The surface this binder covers is formed mostly by helices, with methionine, phenylalanine and leucine side chains lying alongside charged and polar ones. It belongs to an HPt domain-containing protein from an unclassified Lachnospiraceae bacterium, and the binder is a nanobody, numbered sequentially along its chain. Every structure and outcome here comes from computation, with no assay behind it.

Target sequence: MTVQEFYEEVGGDYNDIMSRLRTEERIKKFAGMFTRDESYNTLIRCVNEGDADEAFRAAHTMKGMCQNMAFTRLYQSSHAITEILRGKDMDGAKQMLDTVTEDYNIVIAGIQKLLA

Starting nanobody: QVQLVESGGGLVQAGGSLRLSCAASGSIEDSPRVGWYRQAPGKQRELVAAIIVLSNTKYADSVKGRFTISRDNAKNTVYLQMNSLKPGDTAVYYCNLSEGFQPGVGAYWGQGTQVTVSS

Backbone model:
């Protein structure tokens, strides 16, 4: 699959990321680094454990990485759960986890297909 | 593997300026995070400045307005311009390239360059 097809599949902004990274080789390299980041796993664990402060920090980090990679769809769900956690609404955060997980899994599966 | 070599350190009077350089053996555009850290005697290594994904800069509060990070991608070199230096800036300064988006993840480090600011 092409990098442009990958971005369409995951709900991202190909033109934005190309304007910043300039080459598809760099985009693929940074996508691989995204899969190794622990923020998603930390977010899930901390929401389930009720650790609002660490959950907020993980969500905020993931939001920032999605902005950097131009993963617009996952950015939007990451932003939403970040604001819920900023308000310490743990029940709302728990209800949002399925959406975040769906968007995250789309990105991870897309990266695996892109780098295959 | 990327090798990093810092230079430009030395002894300087308070209020003075120094420019640090970090020459990389590979492309700095391939790292999502490039930065400068420092370690003073008896203290932990701390972030001074970073460039994140080519567009964002981040500074420690203690250096904002005095230090400027920049890069030259064609020369694979990262710079730290340090103005209005204070004795508290005395430290070994390290260049860093990250293999991840978080500080220190999968990082390449230089050997450091000493900066000493006398009163």
């Amino acid at each position: 699959m092409t990098v442009q097809e990958f971005y369409e599949e995951v709900g991202g902004d190909y033109n934005d990321i190309m304007s910043r990274l300039r080459t598809e080789e760099r985009i693929k390299k940074f996508a691989g680094m995204f899969t190794r980041d622990e923020s998603y796993n930390t977010l899930i664990r901390c929401v389930n454990e009720g650790d609002a402060d660490e959950a907020f920090r993980a969500a905020h980090t993931m939001k920032g990485m999605c902005q950097n990679m131009a993963f617009t769809r996952l950015y939007q769900s990451s932003h939403a759960i970040t604001e819920i956690l900023r308000g310490k609404d743990m029940d709302g955060a728990k209800q949002m986890l399925d959406t975040v997980t769906e968007d995250y899994n789309i990105v991870i599966a897309g990266i695996q297909k892109l780098l295959a | 593997q990327v090798q990093l070599v810092e230079s430009g350190g030395g002894l300087v009077q308070a209020g003075g300026s120094l420019r640090l350089s970090c020459a990389a053996s590979g492309s700095i555009e391939d790292s999502p995070r490039v930065g400068w850290y420092r370690q003073a005697p008896g203290k932990q290594r701390e972030l001074v400045a970073a460039i994140i994904v080519l567009s964002n800069t981040k500074y420690a509060d203690s250096v904002k307005g005095r230090f400027t990070i920049s890069r030259d991608n064609a020369k694979n070199t990262v710079y730290l311009q340090m103005n209005s230096l204070k004795p508290g800036d005395t430290a070994v300064y390290y260049c860093n390239l990250s293999e991840g988006f978080q500080p220190g993840v999968g990082a390449y480090w230089g050997q450091g360059t000493q900066v000493t600011v006398s009163s």

In the starting model, the nanobody's CDR1 loop forms salt bridges from E29 to target R26 and from D30 to target R26 and K29, while its P32 rests on target F30 and M33. In CDR2, V53 meets target N68 and L54 meets target L21. In CDR3, F101 lies against target M33, F34, M65 and M69. Each candidate is built on the incumbent, the best design so far, and compared with it.

The first candidate combines S to R at position 31, L to P at 54 and F to Y at 101, which together lower predicted affinity sharply. The model cannot place it reliably. Proline may distort CDR2, tyrosine may push a hydroxyl among the target's methionines, and arginine adds charge near a basic patch, but these effects cannot be separated.

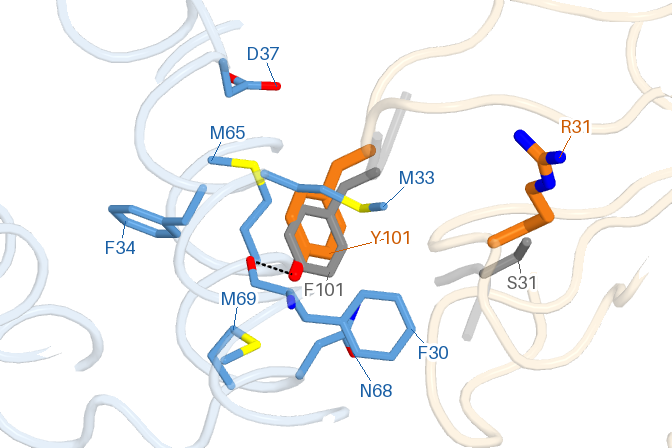
F to Y at 101 and S to R at 31, with old side chains gray, new ones orange, and target residues including F30, M33, F34 and M65 blue. Dashes in these pictures mark polar contacts in a single prediction; the text goes by what most predictions agree on, which may be fewer bonds.

With P to V at position 32 and L to I at 54, predicted binding goes up. V32 keeps proline's contacts with target F30 and M33, and I54 stays on target L21. Nearby, the binder's D30 gains a backbone hydrogen bond to target K29, I52 reaches target N68, and V53 reaches target L21. The pair may help both loops settle, and this candidate becomes the incumbent.

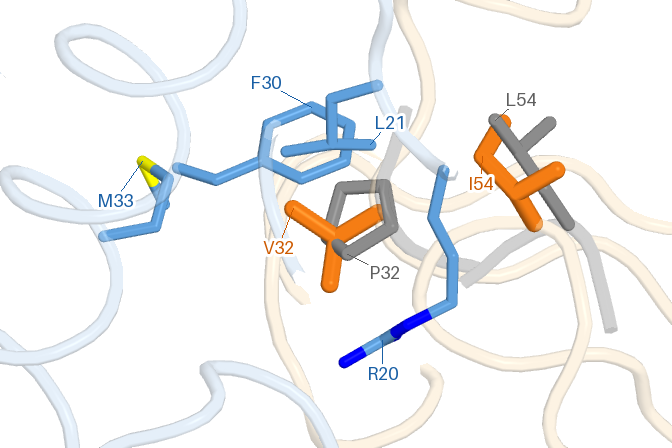
P to V at 32 and L to I at 54, with target L21, F30 and M33.

Introduce D to S at position 30, S to D at 31 and I to V at 54, and expected affinity falls steeply. No dependable pose emerges. The binder gives up the carboxylate that paired with target R26, and an acid one position along may be poorly placed to replace it, though the smaller residue at 54 could also contribute.

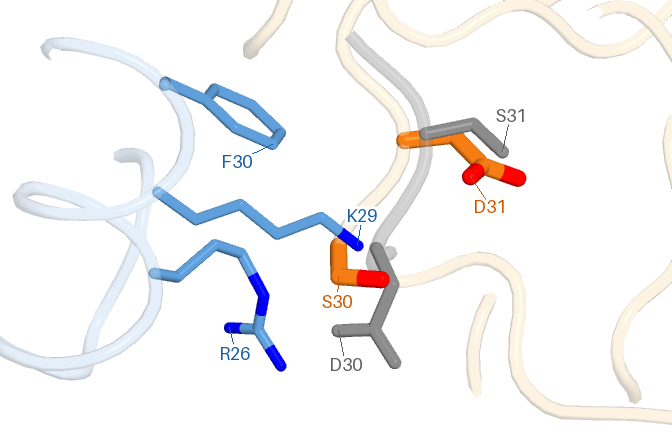
D to S at 30 and S to D at 31, overlaid on the incumbent's pose, with target R26, K29 and F30.

G to S at position 100 greatly lowers predicted affinity. This CDR3 glycine only grazes target M33, yet the serine version has no trustworthy placement. Glycine may permit a backbone shape, or a close approach, that the neighbouring F101 needs.

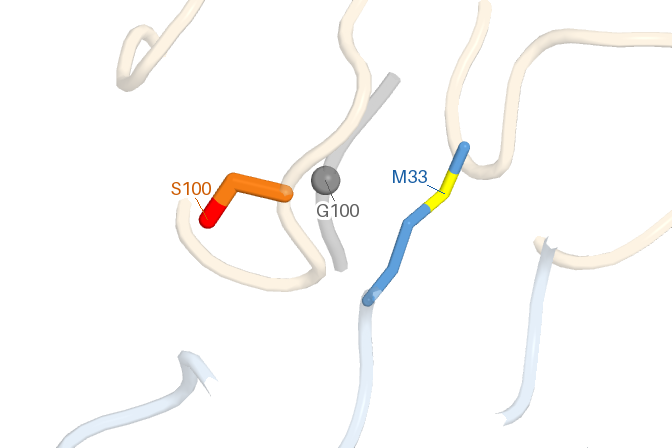
G to S at 100, with target M33.

For V to L at position 53, modelled binding goes far down. The valine sits in CDR2 against target L21, F30 and N68, and with leucine the pose becomes uncertain. Both are hydrophobic, so the likely difficulty is fitting a longer, differently branched side chain into that space.

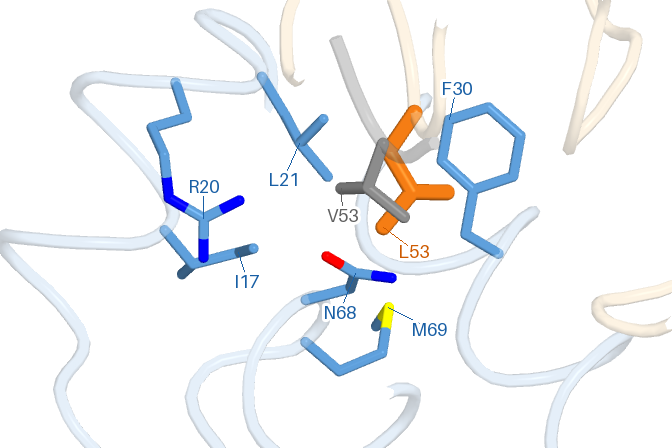
V to L at 53, with target L21, F30, N68 and M69.

With S to M at position 31, computed affinity rises. Both residues only brush target F30 from CDR1, and the backbone hydrogen bond between binder D30 and target K29 disappears, so the contacts do not explain the gain. M31 is carried forward in the new incumbent.

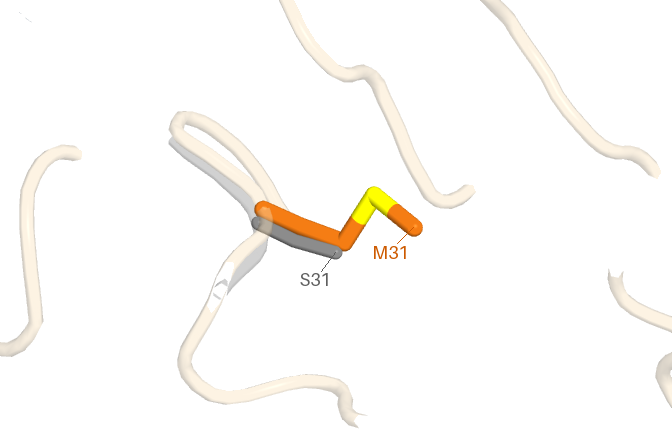
S to M at 31, with no target residue close enough to draw.

Pairing I to V at position 52 with E to R at 99 cuts predicted affinity heavily. The model finds no convincing arrangement. Shortening I52 could weaken its packing on target N68, while the other substitution reverses a CDR3 charge at the fringe of target M33. Either could be responsible.

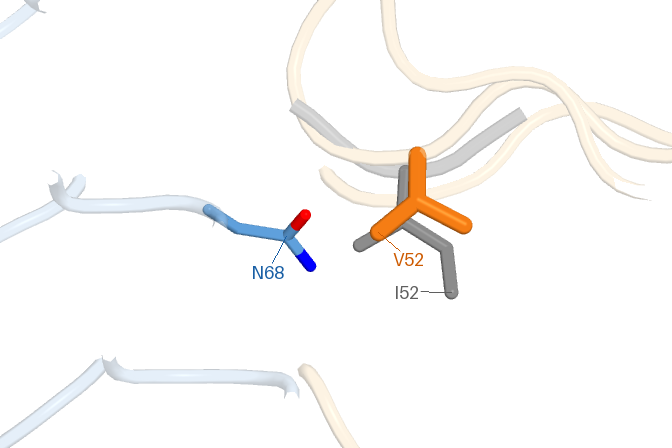
I to V at 52, with target N68.

When the substitution is D to N at position 30, expected binding drops a long way. The aspartate forms a salt bridge with target R26, and the asparagine version cannot be positioned with confidence. Because asparagine is nearly the same size but neutral, this is good evidence that the charge matters.

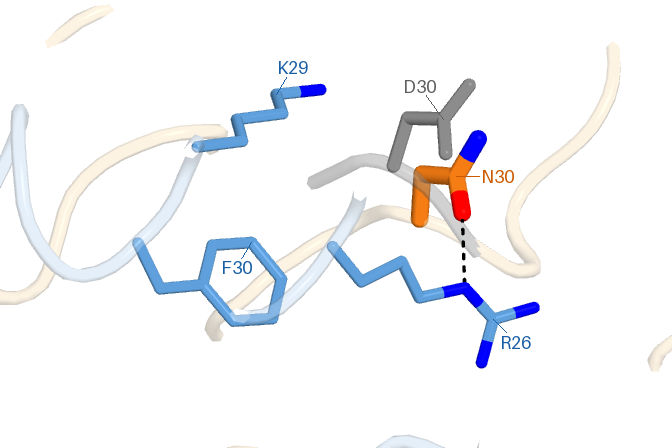
D to N at 30, with target R26, K29 and F30.

With D to L at position 30 and E to L at 99, predicted affinity falls sharply. Again the pose is unresolved. Leucine cannot pair with target R26, which fits the asparagine result, although the binder's E99 loses its charge at the same time.

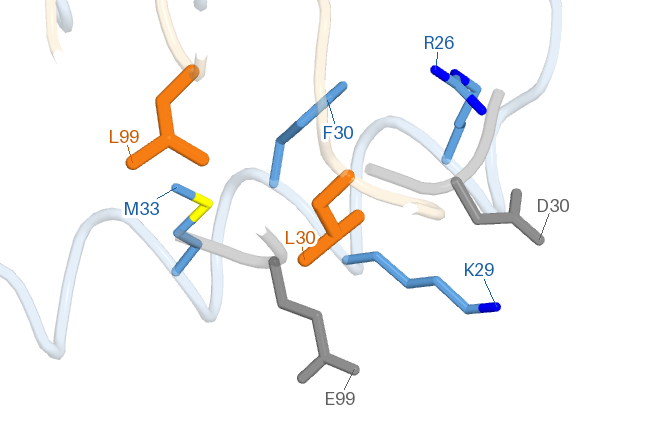
D to L at 30 and E to L at 99, with target R26, K29, F30 and M33.

E to L at position 29, F to W at 101 and Q to R at 102 together lower modelled affinity severely. No reliable complex is predicted, and several interactions are at stake. E29 had a salt bridge to target R26, F101 filled the methionine-rich patch, and Q102 hydrogen-bonded to target D37. Arginine could in principle pair with that aspartate, but any benefit is hidden here.

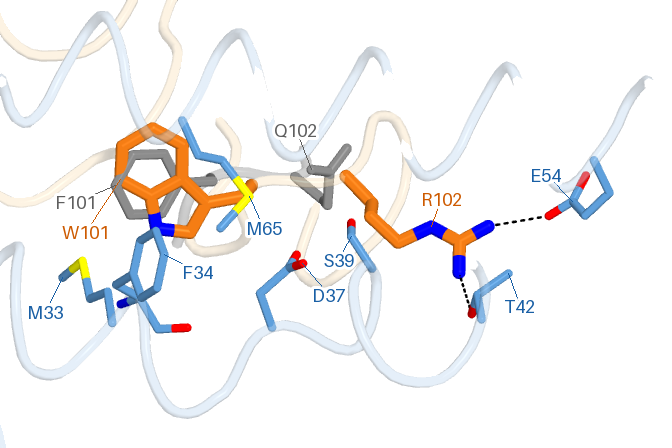
F to W at 101 and Q to R at 102, with target M33, F34, D37 and M65.

With I to Y at position 54, S to T at 55 and K to N at 58, all in CDR2, predicted binding goes up. Where isoleucine packed on target L21, tyrosine also covers R26 and F30 and hydrogen-bonds to R26. T55 packs against target R20, which serine hardly reached, while position 58 has no consistent contact before or after. The binder's D30 regains its salt bridge to target K29, though E29 loses its packing on R26. Tyrosine's broad ring and polar tip plausibly suit this mixed surface, but credit belongs to the set, and all three enter the incumbent.

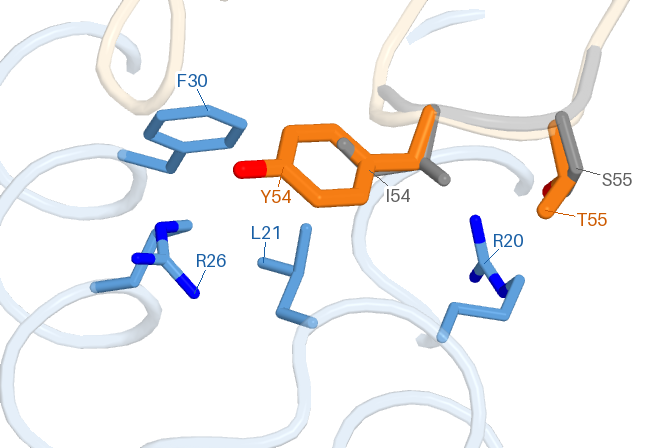
I to Y at 54 and S to T at 55, with target R20, L21, R26 and F30.

After D to Q at position 30 and T to S at 55, computed affinity falls. Glutamine loses the salt bridges to target R26 and K29 and merely skims F30, and the binder's Y54 loses its hydrogen bond to R26. Serine still packs on target R20, so the missing charge is the likelier cause.

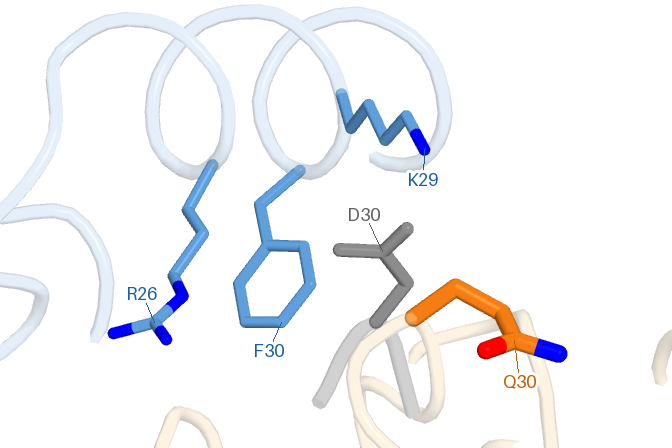
D to Q at 30, with target R26, K29 and F30.

V to T at position 32, Y to F at 54 and F to L at 101 greatly lower expected affinity. The binder shifts on the target. T32 keeps target F30 but loses M33, and F54 leaves target R26 while gaining contacts with R20 and N68. L101 retains the hydrophobic patch and adds target F30 and N68, and binder Q102 and P103 find new packing. However, E29 loses its salt bridge to R26, and I52 and V53 come away from N68. The new contacts apparently do not repay those given up.

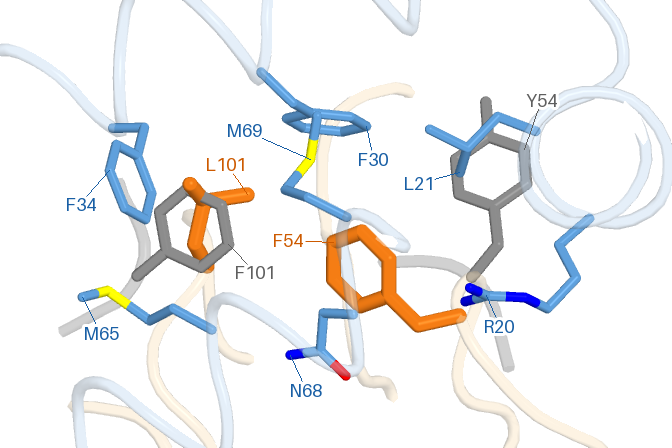
F to L at 101 and Y to F at 54, with target R20, L21, F30, F34, M65 and N68.

For Y to F at position 54 with G to H at 100, predicted binding goes far down. The model cannot settle on a pose. Phenylalanine lacks the hydroxyl available for bonding to target R26, but replacing G100 was already costly on its own, so this says little about the hydroxyl's worth.

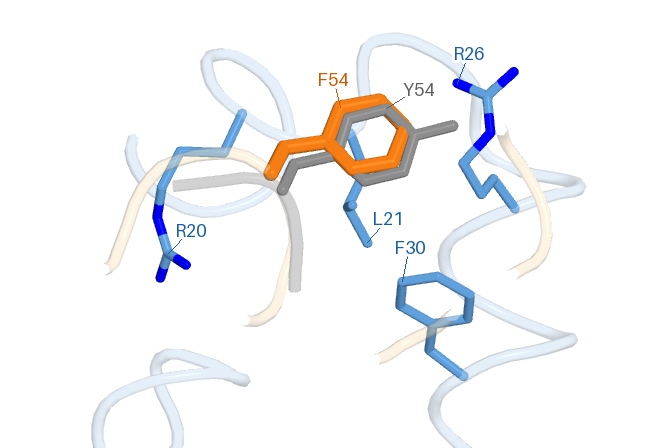
Y to F at 54, with target R20, L21, R26 and F30.

With V to I at position 32, Y to L at 54 and Q to N at 102, modelled affinity falls. I32 preserves the packing on target F30 and M33, but L54 holds only L21, and the shorter N102 loses the hydrogen bond to target D37. The binder's D30 also loses its bridge to target K29 and V53 leaves M69, although E29 packs on R26 again. Reduced reach at 54 and 102 is a reasonable explanation.

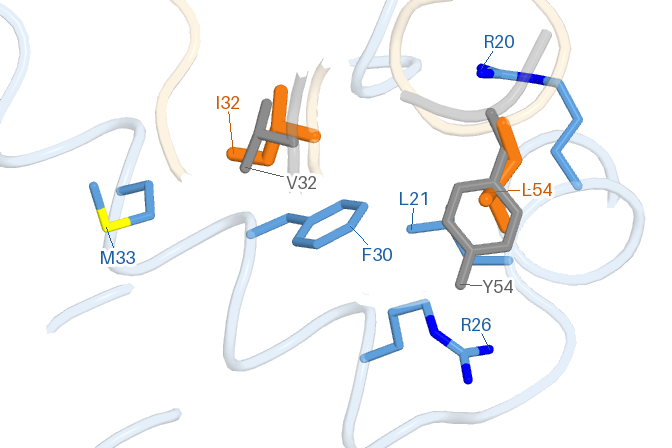
Y to L at 54 and V to I at 32, with target L21, R26, F30 and M33.

D to E at position 30, Y to R at 54 and E to Q at 99 lower predicted affinity drastically. The placement is too uncertain to read. Glutamate keeps the charge but lengthens the side chain, and arginine puts a positive charge where tyrosine met target R26. Repulsion is plausible, so glutamate cannot be judged separately.

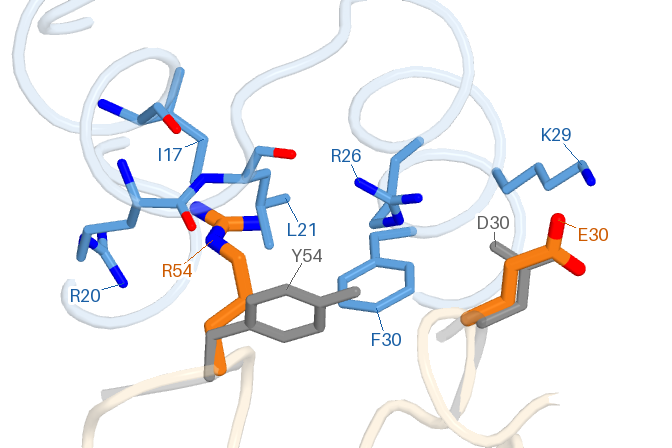
Y to R at 54 and D to E at 30, overlaid on the incumbent's pose, with target R20, L21, R26 and K29.

With E to T at position 29, I to T at 52 and N to V at 56, expected binding goes down steeply. No credible pose remains. T29 cannot form glutamate's salt bridge to target R26. In CDR2, I52 and N56 both packed on target N68, and valine's side chain cannot reproduce the hydrogen bonding that asparagine offers there.

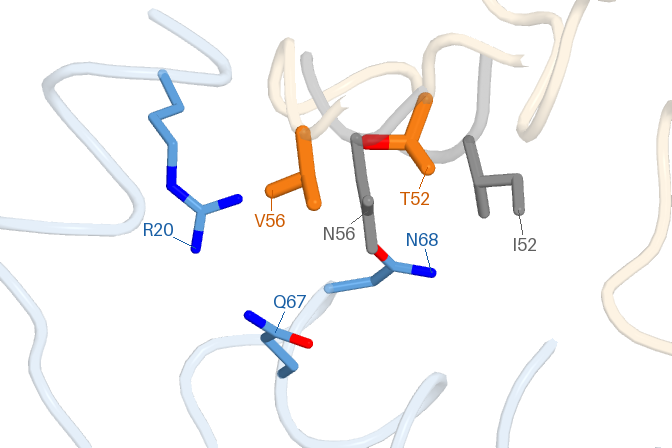
N to V at 56 and I to T at 52, with target R20, Q67 and N68.

With M to A at position 31, predicted affinity falls. Alanine, like methionine, makes only glancing contact with target F30. Methionine now outperforms both small residues tested singly here, perhaps by supporting the loop, but the contacts offer no explanation.

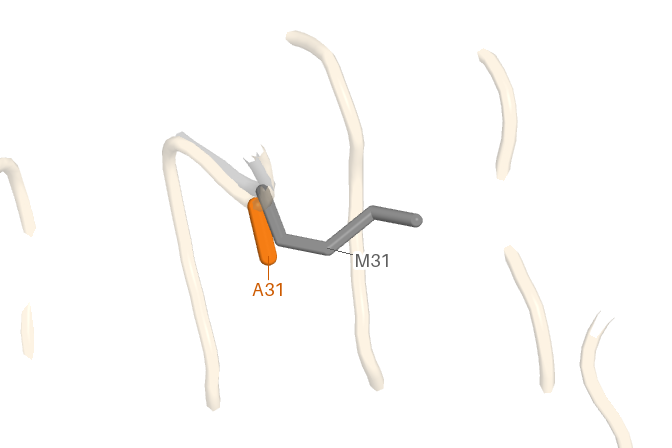
M to A at 31, with no target residue near enough to show.

The best design overall therefore carries M31, V32, Y54, T55 and N58. It is predicted to bind far better than the starting nanobody, and its interface is modelled with confidence.

Final nanobody: QVQLVESGGGLVQAGGSLRLSCAASGSIEDMVRVGWYRQAPGKQRELVAAIIVYTNTNYADSVKGRFTISRDNAKNTVYLQMNSLKPGDTAVYYCNLSEGFQPGVGAYWGQGTQVTVSS

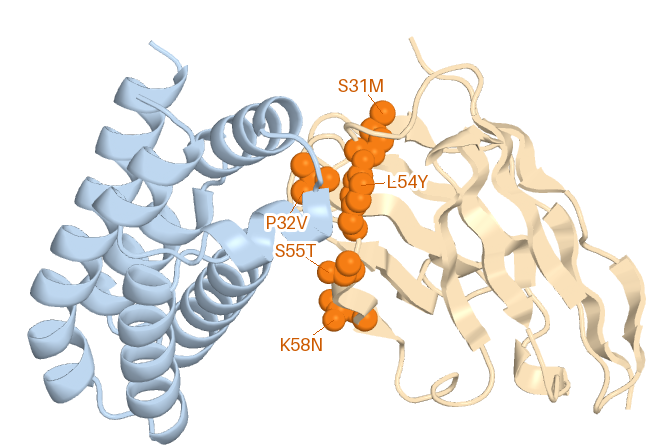
The final complex, with the target pale blue, the binder pale orange, and side chains that differ from the start as orange spheres.

Against this target, the predictions favor acidic binder residues facing R26 and K29, most clearly aspartate at 30, supported by glutamate at 29. They favor hydrophobic coverage of the centre: valine at 32 on target F30 and M33, a compact valine at 53, and phenylalanine at 101 on target M33, F34, M65 and M69. Tyrosine at 54 appears well suited to spanning target L21, R26 and F30, with T55 alongside on R20. At the edges, the favored design keeps I52 and N56 against target N68 and Q102 reaching target D37, though these were changed only in combinations. Methionine is preferred at 31 for reasons the contacts leave open. The clearest things to avoid are neutralizing position 30, lengthening position 53 to leucine, and replacing the glycine at 100.